The surface this nanobody covers is a patchwork of strands and loops with a bit of helix, where greasy side chains sit among charged ones. It belongs to an (S)-ureidoglycine aminohydrolase cupin domain-containing protein from Alphaproteobacteria. Every structure and binding outcome here is computed rather than measured.

The target sequence: MNKGLITNFSKNAPVRQVVDDTKNNISGDPLFGRWLHFEDRSGVIRSGVWEANKSVFLDVMDGIVEFCQIIEGEVTIKSLDDGTVQTMKVGDAFVMENGSRMEWTVDNYVKKTFVIVRIAENRD

The starting nanobody: QVQLVESGGGLVQAGGSLRLSCAASGFTDSIRQWWWYRQAPGKEREWVAAILVRLGDTWYADSVKGRFTISRDNAKNTVYLQMNSLKPEDTAVYYCNVKASIDGFDYESYWGQGTQVTVSA

The two are predicted to dock like this:
């Protein structure tokens, strides 16, 4: 029986992972940084911090829902469903629902917090 | 082990049609996404079309919308790219790409060897 824990992203940061996103890269730097602060025991939820340098890349929410809040820099996101374009700046928070298909443009740099949840259909 | 086998490429006149196939075998993890990419000589590889296995959603690059259709046959573990109204600009090596789930969050990406499509004026 585990106690309820509180994970503070500002303390005891995990090792920064390099995430090689070449498979989705359109241009620029395909190497992202990720600090994976939290994974639940059931493998349903991940949360942490993520960063990217100048790049353009594809992003698809396939069996997951993702919450993001920009904490540094900015990113422009184009919906591949309807072509709408939004620029997300520090303090902006958004949710990418399952099935969302996007093109991200990072002109300089972006850092965000995130929570990713696997939907019920994406669970073994 | 894991194999992706593309077929259906060839030489065709502008305005013509081709249907590409990509058959997958040897996967132990669930295939989640099928992609078609292409690479013309001297250019970078670019995405063309994709289909999500679970939801069936499809999307296309602007340059091919209305002309190309991606579809799949779950029973045969195969994806197709129907290419209509072909233009010389569609000349490229076409690659099948599969994203298979590692842990439900991250995916491993697999590539076929490609099939040549040549569209003559």
């Amino acid at each position: 029986m585990n106690k309820g824990l509180i994970t503070n992203f500002s303390k005891n940061a995990p090792v920064r992972q390099v995430v090689d996103d070449t498979k989705n890269n359109i241009s620029g730097d395909p190497l992202f940084g990720r600090w994976l602060h939290f994974e639940d025991r059931s493998g349903v939820i991940r949360s942490g911090v993520w960063e990217a340098n100048k790049s353009v890349f594809l992003d698809v929410m396939d069996g997951i829902v993702e919450f993001c809040q920009i904490i540094e820099g900015e990113v422009t996101i184009k919906s591949l469903d309807d072509g709408t374009v939004q620029t997300m700046k520090v303090g902006d928070a958004f949710v990418m629902e399952n099935g969302s298909r996007m093109e991200w443009t990072v002109d300089n740099y972006v850092k965000k917090t995130f929570v990713i949840v696997r939907i019920a259909e994406n669970r073994d | 082990q894991v194999q992706l086998v593309e077929s259906g490429g060839g030489l065709v006149q502008a305005g013509g049609s081709l249907r590409l196939s990509c058959a997958a075998s040897g996967f132990t993890d669930s295939i989640r996404q099928w992609w078609w990419y292409r690479q013309a000589p001297g250019k970078e590889r670019e995405w063309v079309a994709a289909i999500l296995v679970r939801l069936g959603d499809t999307w296309y690059a602007d340059s091919v919308k209305g002309r190309f259709t991606i579809s799949r046959d779950n029973a045969k573990n195969t994806v197709y790219l129907q290419m209509n109204s072909l233009k010389p600009e569609d000349t490229a090596v076409y690659y099948c790409n599969v994203k298979a789930s590692i842990d439900g969050f991250d995916y491993e990406s697999y590539w076929g060897q490609g099939t040549q499509v040549t569209v003559s004026a």

Residues are numbered sequentially along each chain, not by an antibody scheme. Each design makes one or more swaps in the incumbent, the best binder so far by prediction, and is compared with it.

## Design 1: Q33R

What Q33R does to predicted binding is weaken it. In the binder's first binding loop, CDR1, Q33 hydrogen bonds to the target's D62. Arginine might seem a natural partner for that acid, but the variant finds no reliable pose. Perhaps the longer side chain fits poorly here. The starting design remains the incumbent.

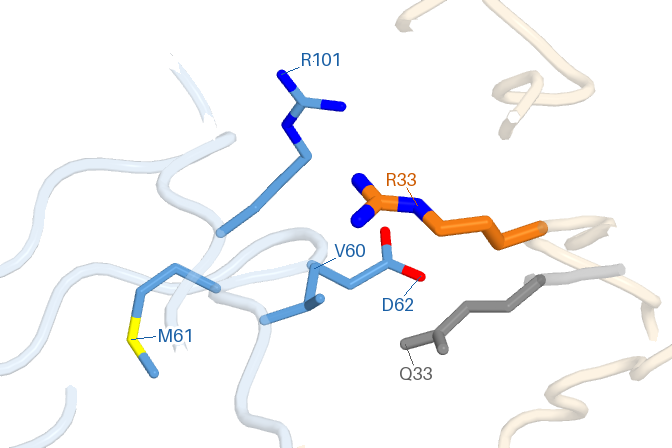
Q33R near the target's V60, D62 and R101, with the old side chain in gray, the new one in orange and target residues in blue. These views use one predicted model apiece and draw its polar contacts as dashes; the text goes by what most predictions agree on, which may be fewer bonds.

## Design 2: R32G

Introduced into CDR1, R32G gives a predicted affinity that is improved. This is surprising, because R32 forms a salt bridge with the target's D62 and hydrogen bonds to its backbone and to N122, while glycine only grazes D62. However, the binder's R54 now hydrogen bonds to N122, giving up its packing against E121. The two arginines may have been competing for one patch. R32G is carried forward.

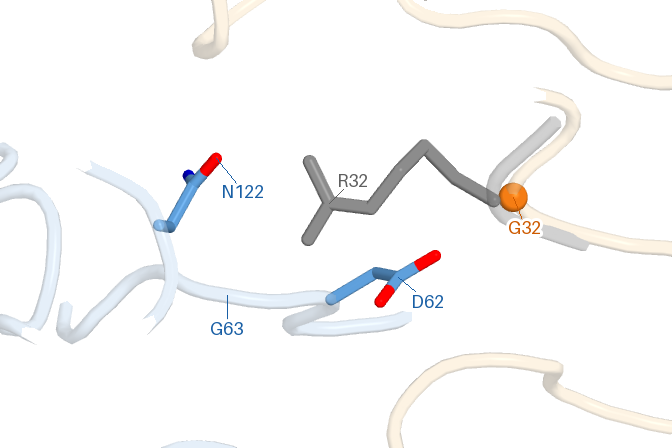
R32G beside the target's D62, G63 and N122.

## Design 3: F105Y

The F105Y variant shows much poorer predicted binding. In CDR3, F105 nestles against the target's G43, V44, I45, R46, I116 and R118. Tyrosine adds just a hydroxyl, yet the complex no longer models convincingly. The site probably fits phenylalanine closely, with little room for a polar tip.

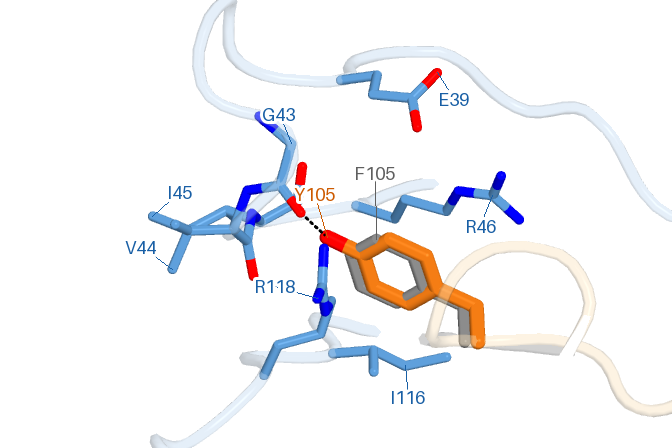
F105Y among target residues including V44, I45, R46, I116 and R118.

## Design 4: R54Q

The effect of R54Q on predicted binding is negative. From CDR2, the incumbent's R54 makes a salt bridge with the target's D62, packs against G63 and N122, and hydrogen bonds to N122 and the D62 backbone. With glutamine the pose becomes uncertain, possibly because a smaller, neutral side chain spans these loops less well.

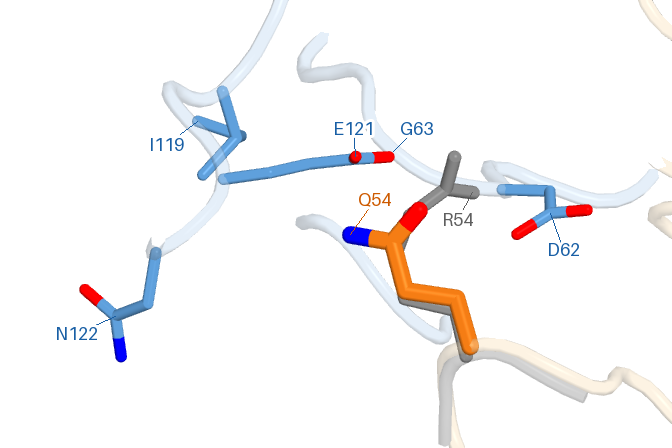
R54Q near the target's D62, G63, E121 and N122.

## Design 5: D103E, F105W and Y107S

What D103E, F105W and Y107S together do to predicted binding is weaken it sharply. These CDR3 swaps lengthen the acid that pairs with the target's R46, enlarge the ring at 105, and remove a tyrosine that packs against and hydrogen bonds to the target's D62. No dependable pose emerges, and the blame cannot be divided.

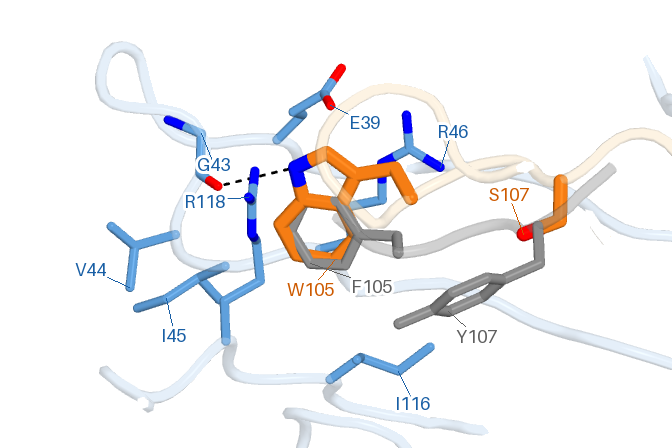
F105W and Y107S, with target residues including I45, R46, I116 and R118.

## Design 6: W35Y

Placed in CDR1, W35Y compromises the predicted affinity. W35 lies against the target's L58, whereas the smaller tyrosine keeps no steady contact. The binder's W47 also loses L58, and its T58 loses a backbone hydrogen bond to the target's R101. Tryptophan's broad ring seems to help seat this whole side of the interface.

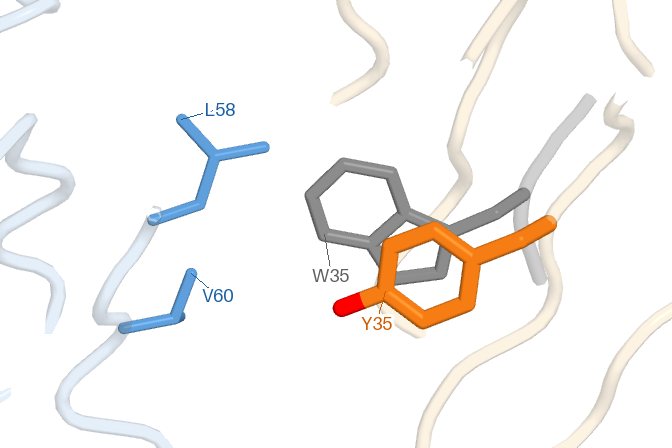
W35Y beside the target's L58 and V60.

## Design 7: L52D, R54F and D103W

The variant with L52D, R54F and D103W shows far poorer predicted binding. It puts a charge where CDR2's L52 touches the target's greasy V60, and replaces both the arginine paired with the target's D62 and the aspartate paired with its R46. The model cannot place the binder with confidence, and any of these swaps could be responsible.

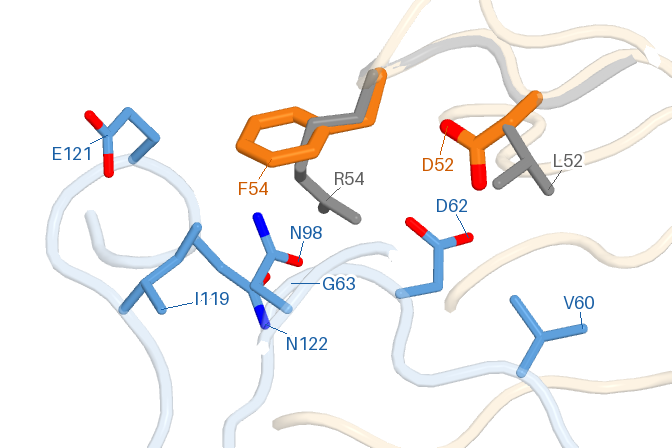
R54F and L52D, superimposed on the incumbent's pose, near the target's V60, D62, E121 and N122.

## Design 8: D103S, F105V and Y107K

The effect of D103S, F105V and Y107K on predicted binding is strongly negative. CDR3 gives up the charge facing the target's R46, the ring against I45 and I116, and the tyrosine on D62. Lysine could in principle pair with D62, but there is no trustworthy pose to show it, and the swaps' effects cannot be separated.

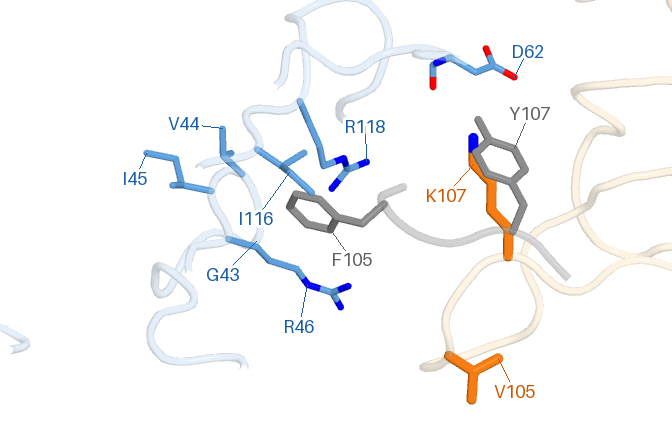
F105V and Y107K, superimposed on the incumbent's pose, with the target's I45, R46, D62 and I116.

## Design 9: D103N

What D103N does to modelled binding is weaken it. Asparagine keeps aspartate's shape but drops its charge, so the salt bridge to the target's R46 fades to a glancing touch on R46 and R118. The binder's W111 picks up the target's K23, without making up the difference. This single swap suggests that the charge itself matters at 103.

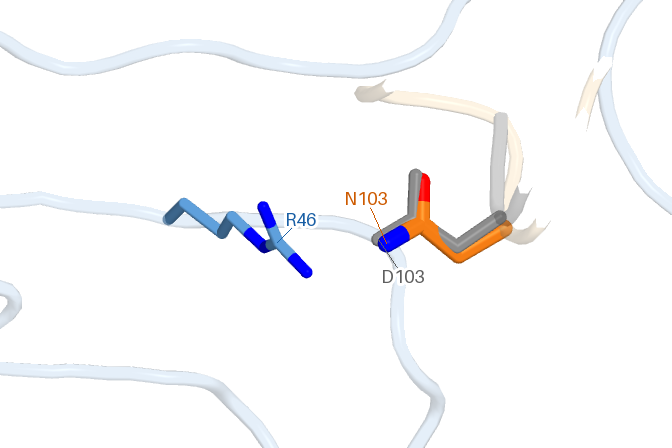
D103N facing the target's R46.

## Design 10: K99R

Introduced into CDR3, K99R gives a predicted affinity that is greatly improved. The lysine packs against the target's K23, in the helix. Arginine keeps that contact and adds a hydrogen bond to neighboring N24, plausibly thanks to its longer reach and extra donors.

CDR2 shifts too: L55 gains packing against the target's D62, while L52 loosens from V60 and T58 loses its backbone bond to R101. K99R joins R32G in the incumbent.

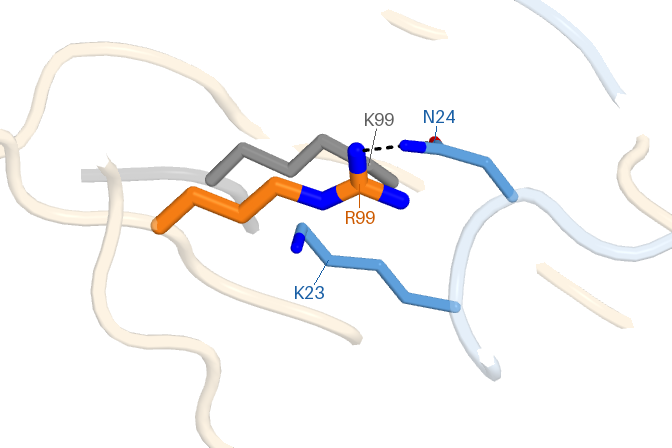
K99R beside the target's K23 and N24.

## Design 11: F105S

The F105S variant shows much poorer predicted binding. Serine is small and polar, with little to offer the target surface that F105 covers, from G43 through R46 and across to I116 and R118. No credible pose is found. Taken with F105Y, this suggests that the site needs a well-fitted nonpolar ring.

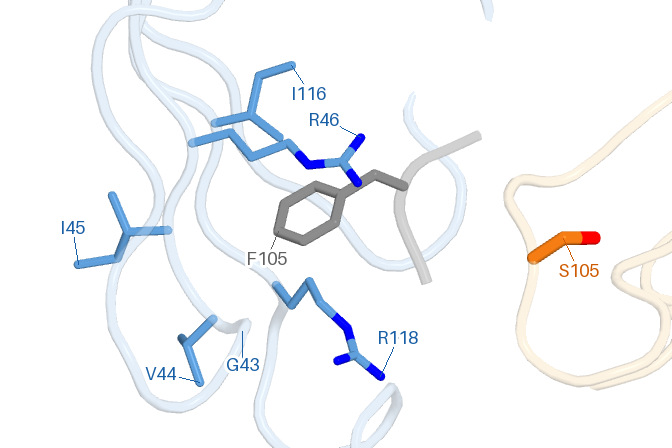
F105S, superimposed on the incumbent's pose, among target residues including V44, I45, R46 and I116.

## Design 12: L55I

The effect of L55I on predicted binding is roughly neutral. Leucine and isoleucine both rest on the target's D62 and G99, so this CDR2 position appears indifferent to where the side chain branches. The backbone bond from the binder's T58 to the target's R101 returns without a clear benefit, and the incumbent keeps L55.

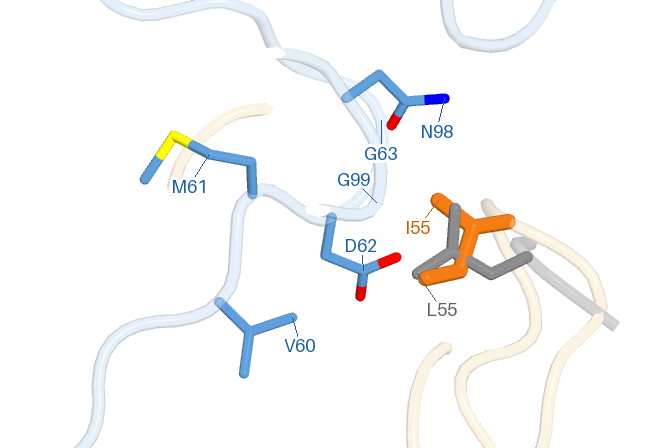
L55I near target residues including D62, N98 and G99.

## Design 13: R54Y

What R54Y does to predicted binding is leave it about as is. In this incumbent, R54 packs against the target's D62, G63 and N122 and hydrogen bonds to N122, with no salt bridge. Tyrosine packs against D62 and E121 and bonds to N122 through its own backbone, while the binder's G104 loses its bond to N122.

Glutamine fared worse in an earlier background, so size may matter more than charge here. R54 stays.

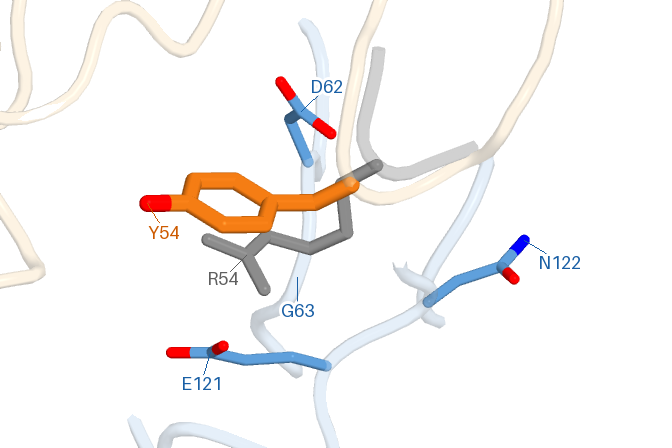
R54Y beside the target's D62, G63, E121 and N122.

## Design 14: S30R, T58S and S109A

Introduced together, S30R, T58S and S109A give a predicted affinity that is essentially conserved. In CDR1, R30 only brushes the target's D124, where serine had no steady partner. In CDR2, S58 makes a backbone hydrogen bond to the target's R101, which threonine scarcely reached. In CDR3, A109 packs against the target's K23 as serine did, and R99 gains a bond to the K23 backbone. None of the swaps is adopted here.

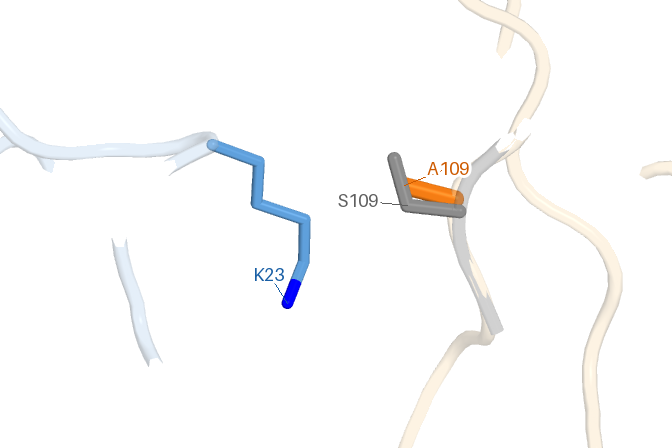
S109A next to the target's K23.

## Design 15: Q33H

The Q33H variant shows poorer predicted binding. Histidine preserves glutamine's hydrogen bond to the target's D62, and the binder's R99 gains one to the backbone of the target's K23, so the contacts do not explain the loss. Glutamine, preferred over both arginine and histidine, stays.

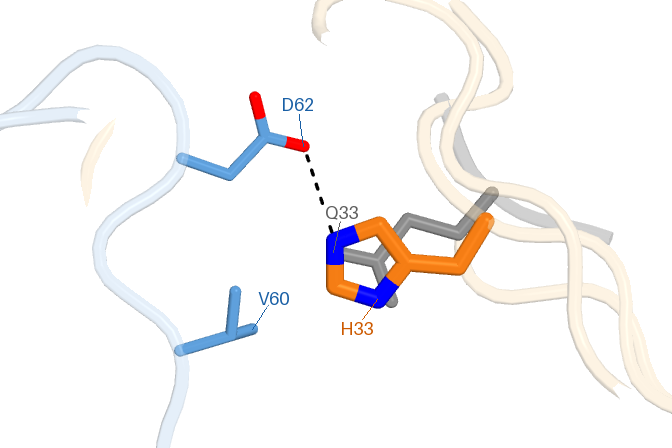
Q33H beside the target's V60 and D62.

## Design 16: L52I, R54L and D103A

The effect of L52I, R54L and D103A on predicted binding is strongly negative, and no clear pose survives. L52 only skims the target's V60 and D62, but leucine at 54 lacks the side chain donors that reach N122, and alanine at 103 cannot pair with R46. D103N makes that lost charge a suspect, though no swap is isolated here.

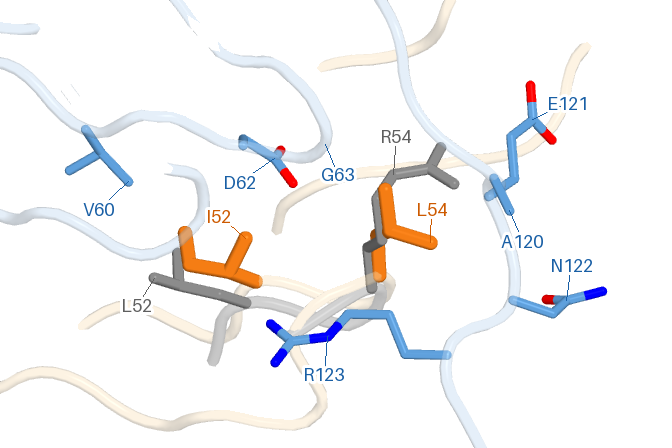
R54L and L52I near target residues including V60, D62, E121 and N122.

## Design 17: R99D

What R99D does to predicted binding is weaken it greatly. Aspartate forms a salt bridge with the target's K23, but loses arginine's hydrogen bond to N24. The binder's W35 and Y37 gain packing against K23, and L52 against V60, while R54 lets go of the target's N122 and L55 of D62.

The short side chain may draw the binder toward the helix at the expense of the loops. An attractive charge pair need not improve the whole interface.

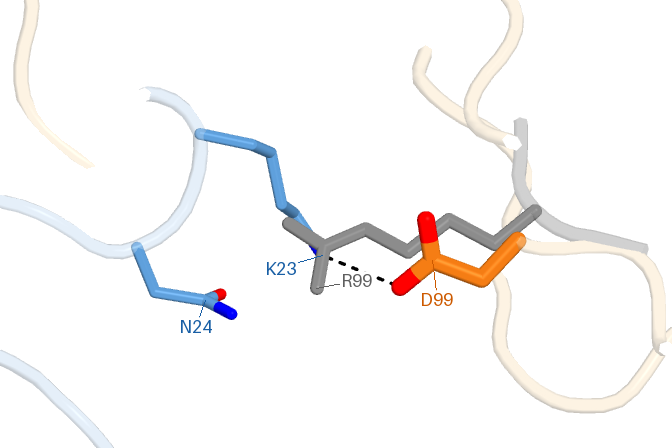
R99D facing the target's K23 and N24.

## Design 18: L52F, T58S and S109A

Introduced together, L52F, T58S and S109A give a predicted affinity that is improved. Where L52 hardly reaches the target's V60 and D62, the larger F52 packs against V60 and R101. S58 has no steady contact, A109 keeps the packing against the target's K23, and R99 adds a bond to the K23 backbone.

T58S and S109A brought no clear gain alongside S30R, so the ring at 52 is the likeliest contributor, though it is never tested alone. All three swaps are carried forward.

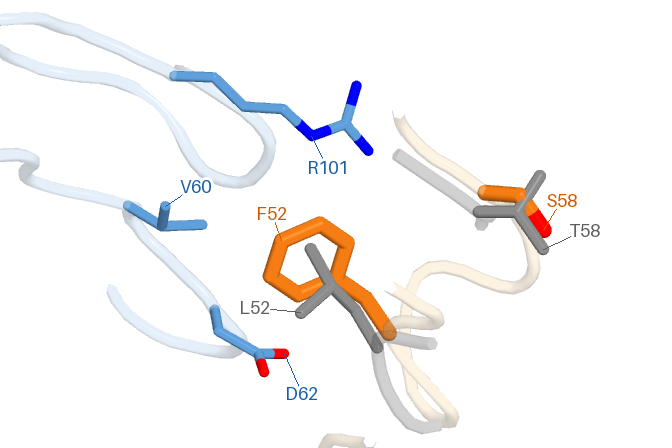
L52F and T58S near the target's V60, D62 and R101.

## What this target wants

Design 18 is the best overall. It carries R32G, L52F, T58S, K99R and S109A, has a confidently modelled interface, and is predicted to bind far better than the start.

Its sequence: QVQLVESGGGLVQAGGSLRLSCAASGFTDSIGQWWWYRQAPGKEREWVAAIFVRLGDSWYADSVKGRFTISRDNAKNTVYLQMNSLKPEDTAVYYCNVRASIDGFDYEAYWGQGTQVTVSA

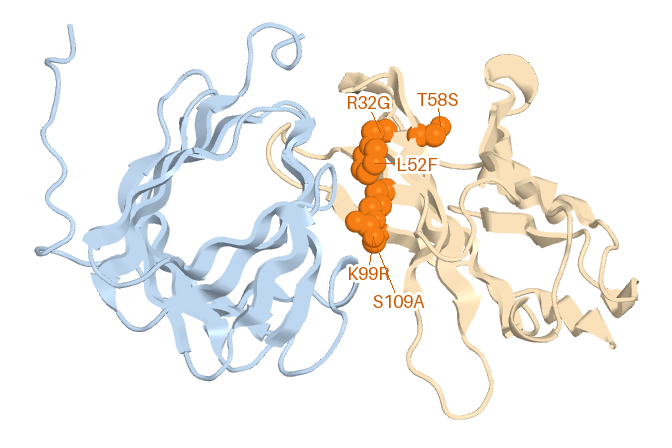
The final complex, with the target in pale blue, the binder in pale orange and side chains that differ from the start as orange spheres.

In CDR3, the predictions favor phenylalanine at 105 against the target's I45, I116 and their neighbors, aspartate at 103 opposite R46, and arginine at 99 reaching K23 and N24. The binder's D106 and framework Y37 also engage the target's K23 in the final model, though neither is tested.

Over the target's L58, V60, L80 and R101, the predictions favor broad aromatic side chains: tryptophan at 35 and probably phenylalanine at 52, alongside the untested W47 and W59. Around the target's D62 and N122, they favor glutamine at 33, glycine over arginine at 32, and a large side chain at 54, either arginine or tyrosine. The binder's Y107 also holds D62, but is only ever changed along with other residues. Position 55 accepts leucine or isoleucine.

The predictions argue against adding a hydroxyl to F105 or stripping its ring, neutralizing D103, and shrinking W35. They also caution against adding a charge just because its opposite lies nearby: arginine at 33 and aspartate at 99 both look complementary, and both are predicted to weaken binding.